Reading an antibody interface on survivin

The target is isoform 5 of baculoviral IAP repeat-containing protein 5, better known as survivin, a protein involved in cell division and the control of cell death. The site consists mostly of loops, many of them rich in acidic residues, with some strand and helix alongside.

The target sequence: MGAPTLPPAWQPFLKDHRISTFKNWPFLEGCACTPERMAEAGFIHCPTENEPDLAQCFFCFKELEGWEPDDDPIEEHKKHSSGCAFLSVKKQFEELTLGEFLKLVRETLPPPRSFIR

The binder is an antibody Fv, and it starts as: VH: EVQLQQPGPVLVKPGPSVKISCKASGFDIGLYRIHWVKQSHGKSLEWIGLVFKLLDFTYYNQQFKGKATLTVDTSSSTAYMDLNSLTSEDSAVYYCTRRHSSSRYLAVWGTGTTVTVSS VL: QIVLTQSPALMAASPGEKVTITCSVSSSINTAYLHWYQQKSETSPKPWIYGASNLVSGVPVRFSGSGSGTSYSLTISSMEAEDAATYYCQQSSSRPWTFGGGTKLEIK

The predicted pose of the binder on its target:
């Protein structure tokens, strides 16, 4: 699944793509909410003028802001969107079987983006 | 132990400004949001705004925009609020606070600074 | 902005009495961002209940919180003298963050 280039709509399923969205993210080495850990938890960086650290799960679209150095992104995601199917996936997208991928895709039809934390 | 220490009461004249300090201990003040709250005698608490040095970000309640200026000096571990153009309506207790990150309640409160603007 | 209206503004209760304080919110907010603070004379407010119903560490179990949407309450199952204080609700769902006007609770 990961060998050829994915269509743009599916690239957020790749952890490395999600990591790349964290431009100017201030929580680096020594923090729990590093870009890598944020991406592992399903987040992309979606900054706005009034919420410069806004992060959104690519899968359930839950938006979280107000990050601090010791926040564990996986635990924050579970706390605020416990029903997100992405949280149950133990593998990287590239490692999913076709069956696992299709199950995940059926559950990715997004809710309206008006739902935020 | 996480603490926010503020100066004791101050008496000021109408017209000039006052700068209130908020000394942080037990954490790196540059990595956390510092909120400010006003409590007038006989009135409820009012949220003034926040400063977040790490992202060079400030946000003001519209009621206090132009009245208050929020800054952080990381080298002294101190947040400041500057109140300008003082009138008797600025007489209040002013608190600095640090919120709980994900729950967004004001978890740590400073000791409070009573500002009295002489009539 | 979101207005929080507390009721009553002032009340008294005897030891052992059940106390209920209400906070009405002008438009529906996320329940996770409705909080309560206790303030005694000449001290800073103390966080007391967060997310409508979660007790801050160290708060006696006789306190509870409930509600959702636009209607929230703080309850003391059995009043004790040390519970005499002013209680404030506060929302952090939307900026500007706002507080209720307070409920001053006195011991009879």
């Amino acid at each position: 699944m990961g060998a050829p280039t994915l269509p743009p709509a599916w690239q957020p399923f790749l952890k490395d793509h999600r990591i790349s969205t964290f431009k100017n993210w201030p929580f680096l080495e020594g923090c729990a909410c590093t870009p890598e850990r944020m991406a592992e938890a399903g987040f992309i960086h979606c900054p706005t003028e009034n919420e410069p650290d806004l992060a959104q799960c690519f899968f359930c679209f839950k938006e979280l802001e107000g990050w601090e150095p010791d926040d564990d992104p996986i635990e924050e995601h579970k706390k605020h969107s416990s029903g997100c199917a992405f949280l149950s996936v133990k593998k990287q997208f590239e490692e999913l079987t076709l069956g696992e991928f299709l199950k995940l895709v059926r559950e990715t039809l997004p809710p309206p983006r008006s739902f935020i934390r | 132990e996480v603490q926010l220490q503020q100066p004791g009461p101050v008496l000021v004249k109408p017209g000039p400004s006052v700068k209130i300090s908020c000394k942080a201990s037990g954490f790196d003040i540059g990595l956390y949001r510092i909120h400010w709250v006003k409590q007038s005698h006989g009135k409820s608490l009012e949220w003034i705004g926040l400063v977040f040095k790490l992202l060079d970000f400030t946000y003001y309640n519209q009621q206090f925009k132009g009245k208050a200026t929020l800054t952080v000096d990381t080298s002294s571990s101190t947040a400041y609020m500057d109140l300008n153009s003082l009138t008797s309506e600025d007489s209040a207790v002013y608190y600095c606070t640090r919120r709980h990150s994900s729950s967004r309640y004001l978890a740590v409160w400073g000791t409070g600074t009573t500002v009295t603007v002489s009539s | 902005q979101i207005v929080l209206t507390q009721s009553p503004a002032l009340m008294a209760a005897s030891p052992g009495e059940k106390v209920t304080i209400t906070c009405s919110v002008s438009s529906s907010i996320n329940t996770a961002y409705l909080h309560w603070y206790q303030q005694k004379s000449e001290t800073s407010p103390k966080p007391w209940i967060y997310g409508a119903s979660n007790l801050v560490s160290g708060v006696p179990v006789r306190f509870s919180g409930s509600g959702s949407g636009t209607s929230y309450s703080l309850t003391i199952s059995s009043m004790e003298a040390e519970d005499a204080a002013t209680y404030y609700c506060q929302q952090s769902s939307s900026r500007p963050w706002t507080f209720g006007g307070g409920t001053k609770l006195e011991i009879k």

Each chain is numbered sequentially, with no antibody numbering scheme. All structures and binding outcomes here are computational predictions, computed rather than measured. Each variant is made from the best design so far, the incumbent, and compared with it.

What happens with heavy p.Tyr59Asn, in CDR-H2, where the tyrosine rests against the target's Asn50? The variant ranks about the same as the starting design, which remains the incumbent. The shorter asparagine makes no lasting contact with the target, so the ring's contact with Asn50 appears to contribute little.

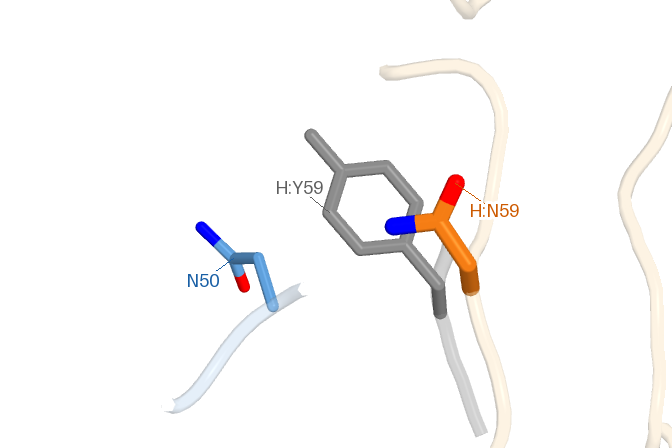
Heavy p.Tyr59Asn is shown near the target's Asn50, with the old side chain in gray, the new one in orange and target residues in blue. In every panel, a dashed line is a polar contact in that particular model; the text follows the consensus of the predictions, so the two can differ.

Does it matter which positive residue sits at heavy 99, in CDR-H3? Heavy p.Arg99Lys replaces an arginine that only grazes the target's Glu65, Gly66 and Glu68. The replacement is expected to enhance affinity, and the variant becomes the incumbent. The lysine lies against Gly66, hydrogen bonds to its backbone and forms a salt bridge with Glu68, while light Tyr33 gains contact with the target's His80. Since the charge is unchanged, the likely advantage is geometric: a compact amino group may settle where the broad, flat guanidinium does not.

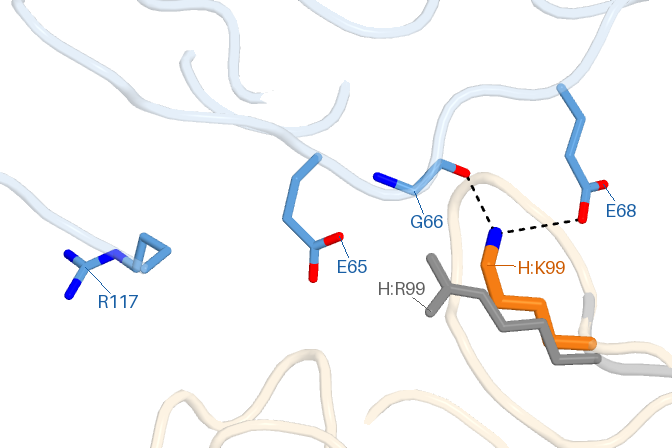
Heavy p.Arg99Lys is shown with the target's Glu65, Gly66, Glu68 and Arg117.

What about light p.Asn30Asp, in CDR-L1, where the asparagine just brushes the target's Lys62? Predicted affinity is essentially unchanged, and the incumbent stays. The aspartate does form a salt bridge with Lys62. At the edge of an interface, however, such a pair may do little more than repay the water that each charge gives up.

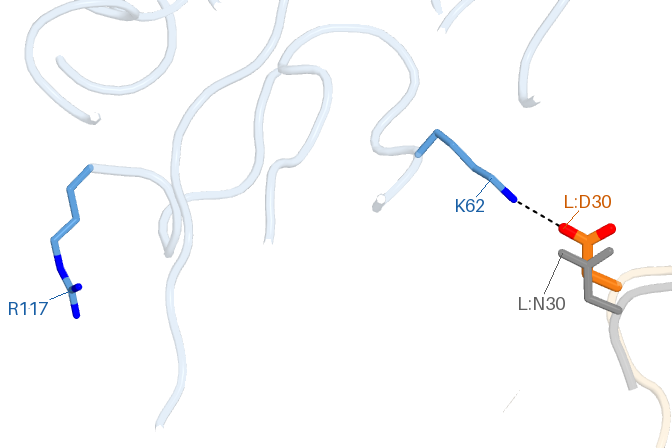
Light p.Asn30Asp is shown with the target's Lys62 and Arg117.

How does the interface respond to heavy p.Arg33Tyr? This CDR-H1 arginine forms a salt bridge with the target's Asp53, lies against Gly66 and hydrogen bonds to the backbone of Trp67. The variant is predicted to bind far more weakly and is set aside. Tyrosine still touches Gly66 and hydrogen bonds to Asp53, but the salt bridge and the bond to Trp67 are gone. Heavy Lys99 also stops resting against Gly66, although heavy Phe52 picks up the target's Pro26. A neutral hydroxyl is probably a poor substitute for a positive charge in these acidic surroundings.

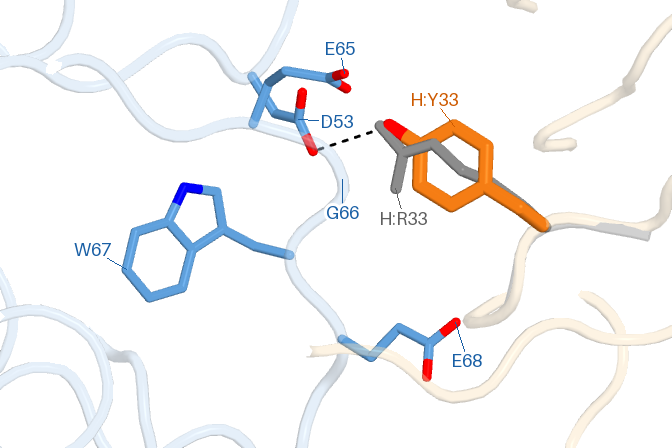
Heavy p.Arg33Tyr is shown with the target's Asp53, Glu65, Gly66, Trp67 and Glu68.

And heavy p.Phe52Lys, in CDR-H2, where the phenylalanine packs against the target's Phe27? This comes out far behind in the prediction, so the incumbent holds. The modelled complex is too uncertain for new contacts to be read from it. Plausibly, a charged side chain is ill suited to a nonpolar patch, however acidic the rest of the site may be.

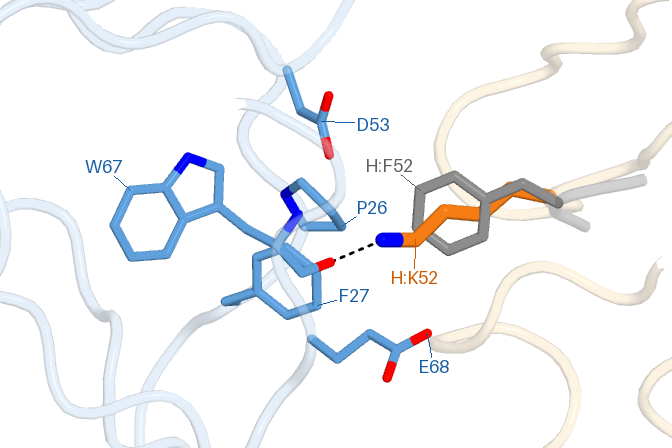
Heavy p.Phe52Lys is shown with the target's Pro26, Phe27, Asp53, Trp67 and Glu68.

What follows from heavy p.Tyr32Asn, in CDR-H1, where the ring lies across the target's Glu68 and Pro69? The variant ranks far worse and is not kept. Asparagine still reaches Glu68 but loses Pro69, while heavy Leu31 gains contact with the target's Phe27. Aromatic faces stack well against proline rings, and a small amide probably cannot supply that surface.

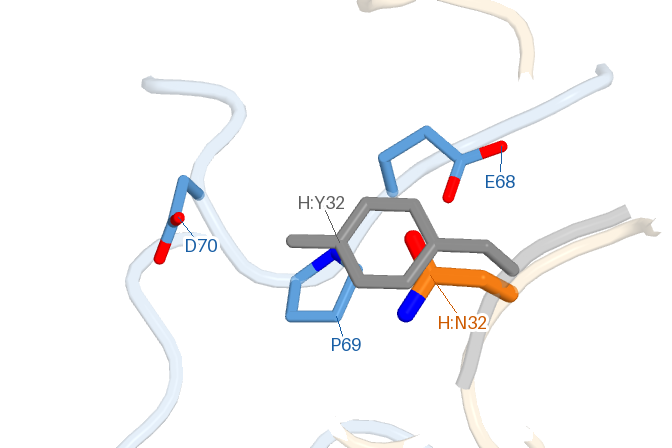
Heavy p.Tyr32Asn is shown with the target's Glu68, Pro69 and Asp70.

What does proline do at heavy 33? Heavy p.Arg33Pro replaces the arginine that engages the target's Asp53, Gly66 and Trp67. It is expected to reduce affinity greatly, and the arginine stays. No reliable arrangement of the complex emerges, so the explanation is tentative. Like tyrosine, proline removes the positive charge, and its constrained backbone may also disturb the binder's local shape.

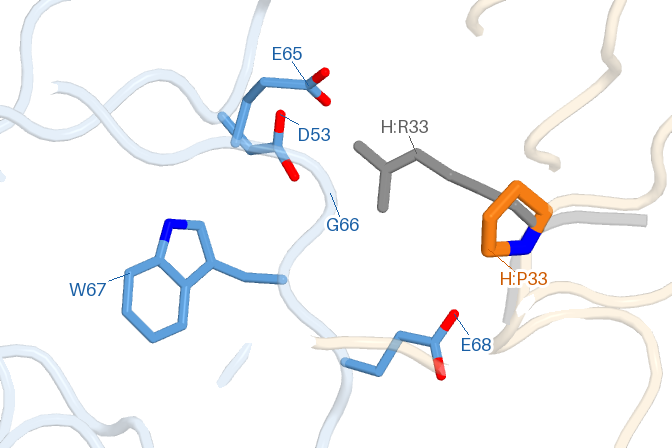
Heavy p.Arg33Pro is shown with the target's Asp53, Glu65, Gly66, Trp67 and Glu68.

Does moving a branch point make a difference? Heavy p.Leu54Ile, in CDR-H2, replaces a leucine that touches the target's Pro26 and Phe27. The variant comes out ahead in the prediction and takes over as the incumbent. Isoleucine keeps Pro26 but gives up Phe27, and heavy Arg33 gains a salt bridge with the target's Glu65. The local contacts alone do not explain the gain, though the different branching may let the antibody sit in a way that suits Arg33.

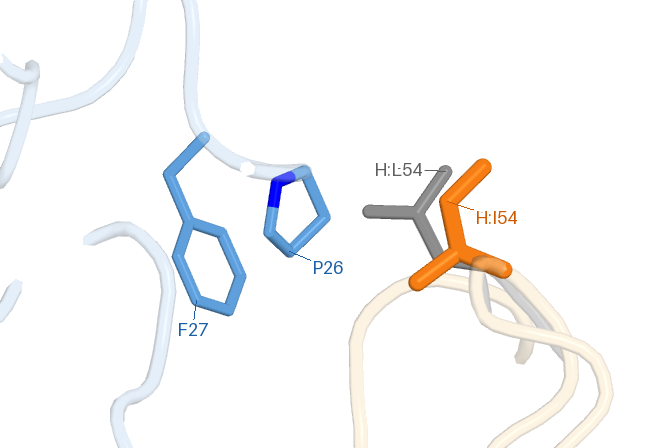
Heavy p.Leu54Ile is shown with the target's Pro26 and Phe27.

How does heavy p.Tyr32Asn fare now that heavy Ile54 is in place, with the tyrosine still on the target's Glu68 and Pro69? Once again the variant is predicted to bind far more weakly, and it is dropped. This time the asparagine scarcely reaches either residue. A similar loss in both backgrounds supports the inference that the ring's broad surface matters.

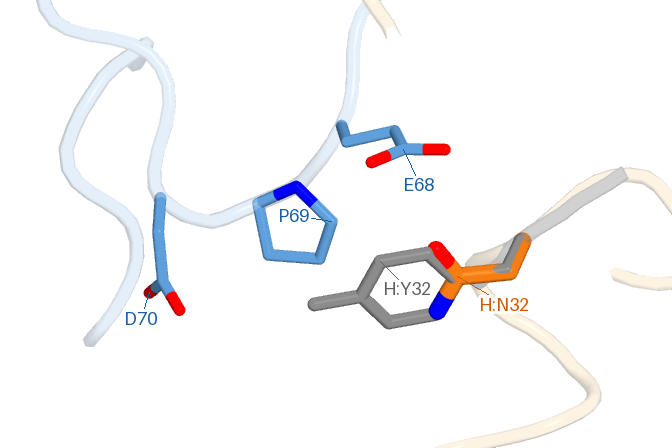
Heavy p.Tyr32Asn, in the heavy Ile54 background, is shown with the target's Glu68, Pro69 and Asp70.

What if arginine returns, through heavy p.Lys99Arg? The lysine it replaces lies along the target's Gly66, bonds to that residue's backbone and pairs with Glu68. The variant ranks worse, so lysine is retained. The arginine turns to Glu65, making a salt bridge and a hydrogen bond to its backbone. Both directions of this exchange favor lysine, which suggests that engaging Gly66 and Glu68 is the more useful role here, perhaps because heavy Arg33 and Arg104 already pair with Glu65 in the incumbent.

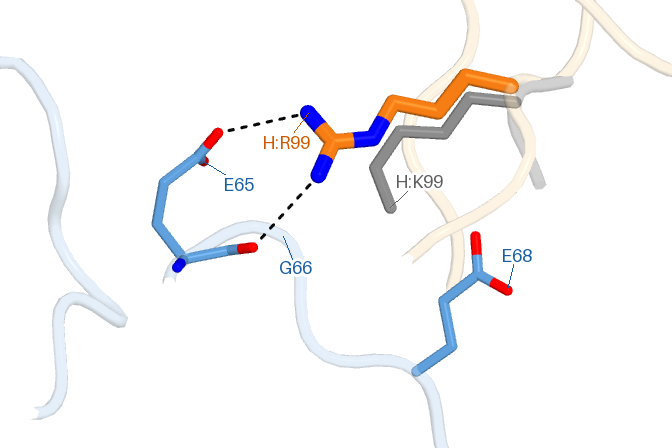
Heavy p.Lys99Arg is shown with the target's Glu65, Gly66 and Glu68.

What comes of heavy p.Ser101Lys, in CDR-H3, where the serine touches the target's Glu68 and hydrogen bonds to Asp71? The replacement is expected to reduce affinity and is not carried forward. Lysine forms a salt bridge with the target's Asp70 but gives up both of the serine's contacts. It seems to overshoot a spot that suits a short hydrogen bond donor.

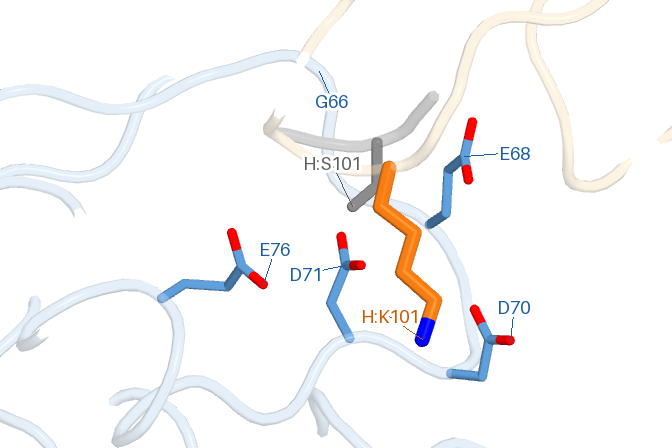
Heavy p.Ser101Lys is shown with the target's Gly66, Glu68, Asp70, Asp71 and Glu76.

What is the effect of a single hydroxyl? Heavy p.Phe57Tyr adds one to a CDR-H2 ring that sits against the target's Asn50 and Pro52. The variant comes out behind in the prediction, leaving the incumbent in place. Tyrosine preserves both contacts and adds a hydrogen bond to the backbone of Asn50, so the contacts do not account for the loss. Possibly the hydroxyl costs more to strip of water than its bond returns.

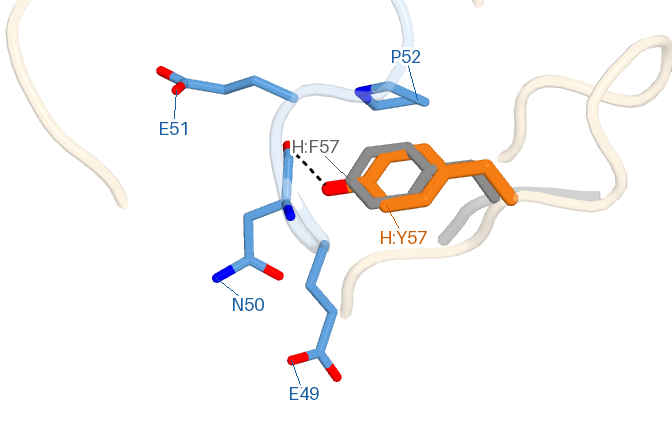
Heavy p.Phe57Tyr is shown with the target's Glu49, Asn50, Glu51 and Pro52.

And heavy p.Phe57Asp, which puts a carboxylate in place of that same ring on the target's Asn50 and Pro52? This variant ranks far worse, and phenylalanine stays. Aspartate keeps only Pro52, and the changes spread. Heavy Tyr59 loses the target's Asn50, heavy Arg33 loses its salt bridge with Glu65, and heavy Lys99 no longer lies against Gly66, although heavy Arg33, Lys99 and Ser101 make new contacts with Glu68. Lost surface and a negative charge near the target's Glu49 are likely causes. Together with the tyrosine result, this points to a preference for a nonpolar ring.

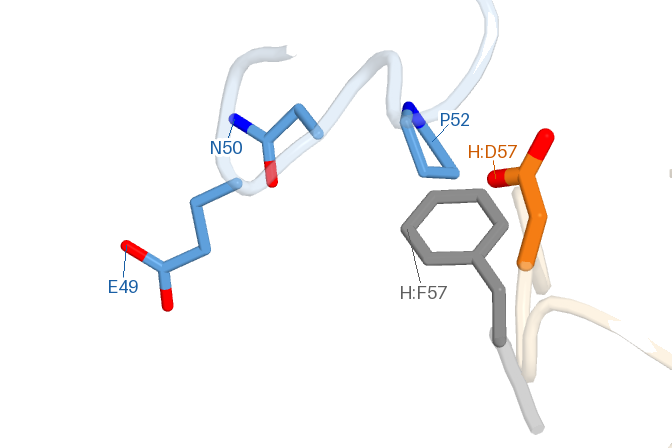
Heavy p.Phe57Asp is shown with the target's Glu49, Asn50 and Pro52.

What happens with heavy p.Ser102Asn, in CDR-H3? The serine hydrogen bonds to the target's Glu76 and His80, and also rests against that histidine. The variant is predicted to bind more tightly and becomes the incumbent. Asparagine gives up those hydrogen bonds, but it packs among the target's Leu64, Trp67 and His80 and bonds to the backbone of Glu65. The somewhat larger side chain probably fills this recess better while still finding a partner for its polar end.

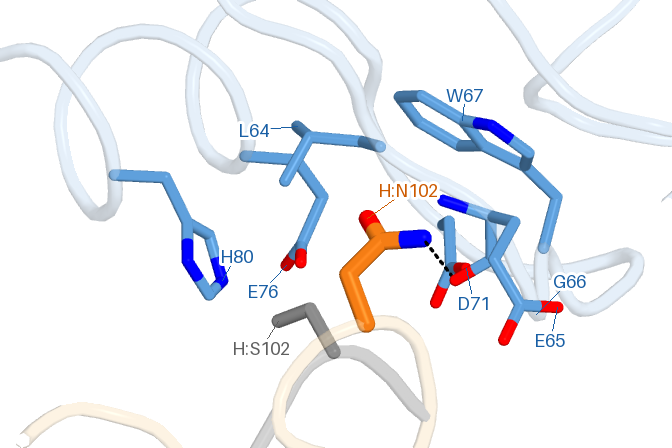
Heavy p.Ser102Asn is shown with the target's Leu64, Glu65, Gly66, Trp67, Asp71, Glu76 and His80.

What does light p.Asn30Gly do, removing the side chain that skims the target's Lys62? The prediction comes out about level, and the incumbent is unchanged. Glycine has no persistent contact with the target. Since aspartate also made little difference, this position appears peripheral.

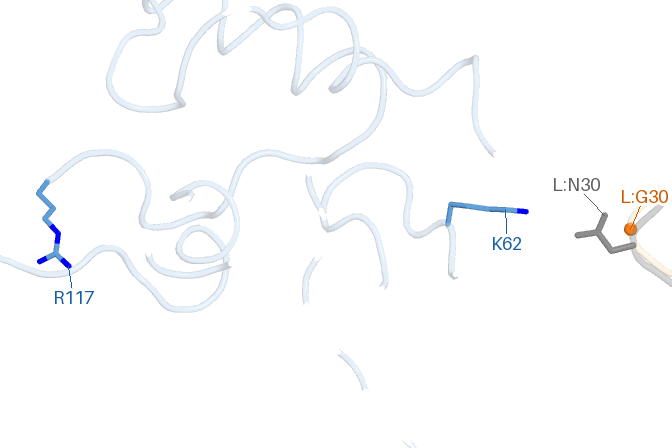
Light p.Asn30Gly is shown with the target's Lys62 and Arg117.

The best design overall carries heavy p.Leu54Ile, p.Arg99Lys and p.Ser102Asn, with the light chain unchanged. It ranks far better than the starting design, and its interface is predicted with confidence.

Its sequence: VH: EVQLQQPGPVLVKPGPSVKISCKASGFDIGLYRIHWVKQSHGKSLEWIGLVFKILDFTYYNQQFKGKATLTVDTSSSTAYMDLNSLTSEDSAVYYCTRKHSNSRYLAVWGTGTTVTVSS VL: QIVLTQSPALMAASPGEKVTITCSVSSSINTAYLHWYQQKSETSPKPWIYGASNLVSGVPVRFSGSGSGTSYSLTISSMEAEDAATYYCQQSSSRPWTFGGGTKLEIK

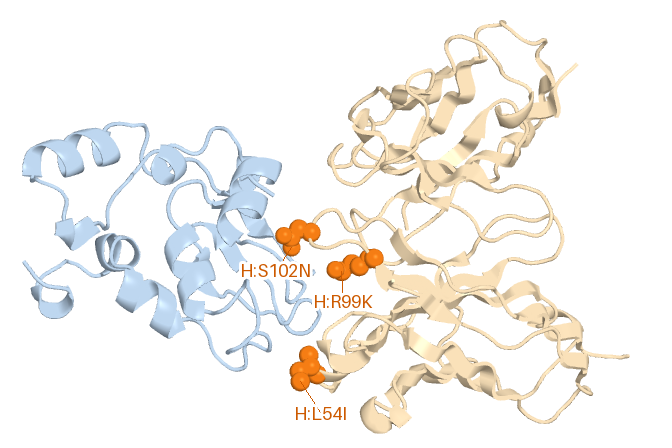
The whole final complex is shown with the target in pale blue, the binder in pale orange and the side chains that differ from the start as orange spheres.

So what does this target want from a binder? The predictions favor an interface carried mainly by the heavy chain, with well-placed positive charges facing the acidic loops: arginine at heavy 33 for the target's Asp53 and Glu65, and lysine at heavy 99 for Gly66 and Glu68. Heavy Arg104 and light Arg95 also pair with Glu65, though neither was varied.

Around those charges, the predictions favor rings and nonpolar surface: heavy Tyr32 on the target's Pro69, heavy Phe52 on Phe27, heavy Phe57 on Asn50 and Pro52, and heavy Ile54 on Pro26. In CDR-H3 they favor compact polar residues, with heavy Ser101 beside the target's Glu68 and Asp71, and heavy Asn102 among Leu64, Trp67 and His80. Heavy 59 and light 30 tolerate the replacements tried.

The predictions argue against removing the charge at heavy 33, shrinking the ring at heavy 32, putting polar or charged groups at heavy 52 or 57, and placing a long lysine at heavy 101. A new salt bridge or hydrogen bond is not enough on its own to improve predicted affinity, which seems to depend on how the whole side chain fits and what it displaces.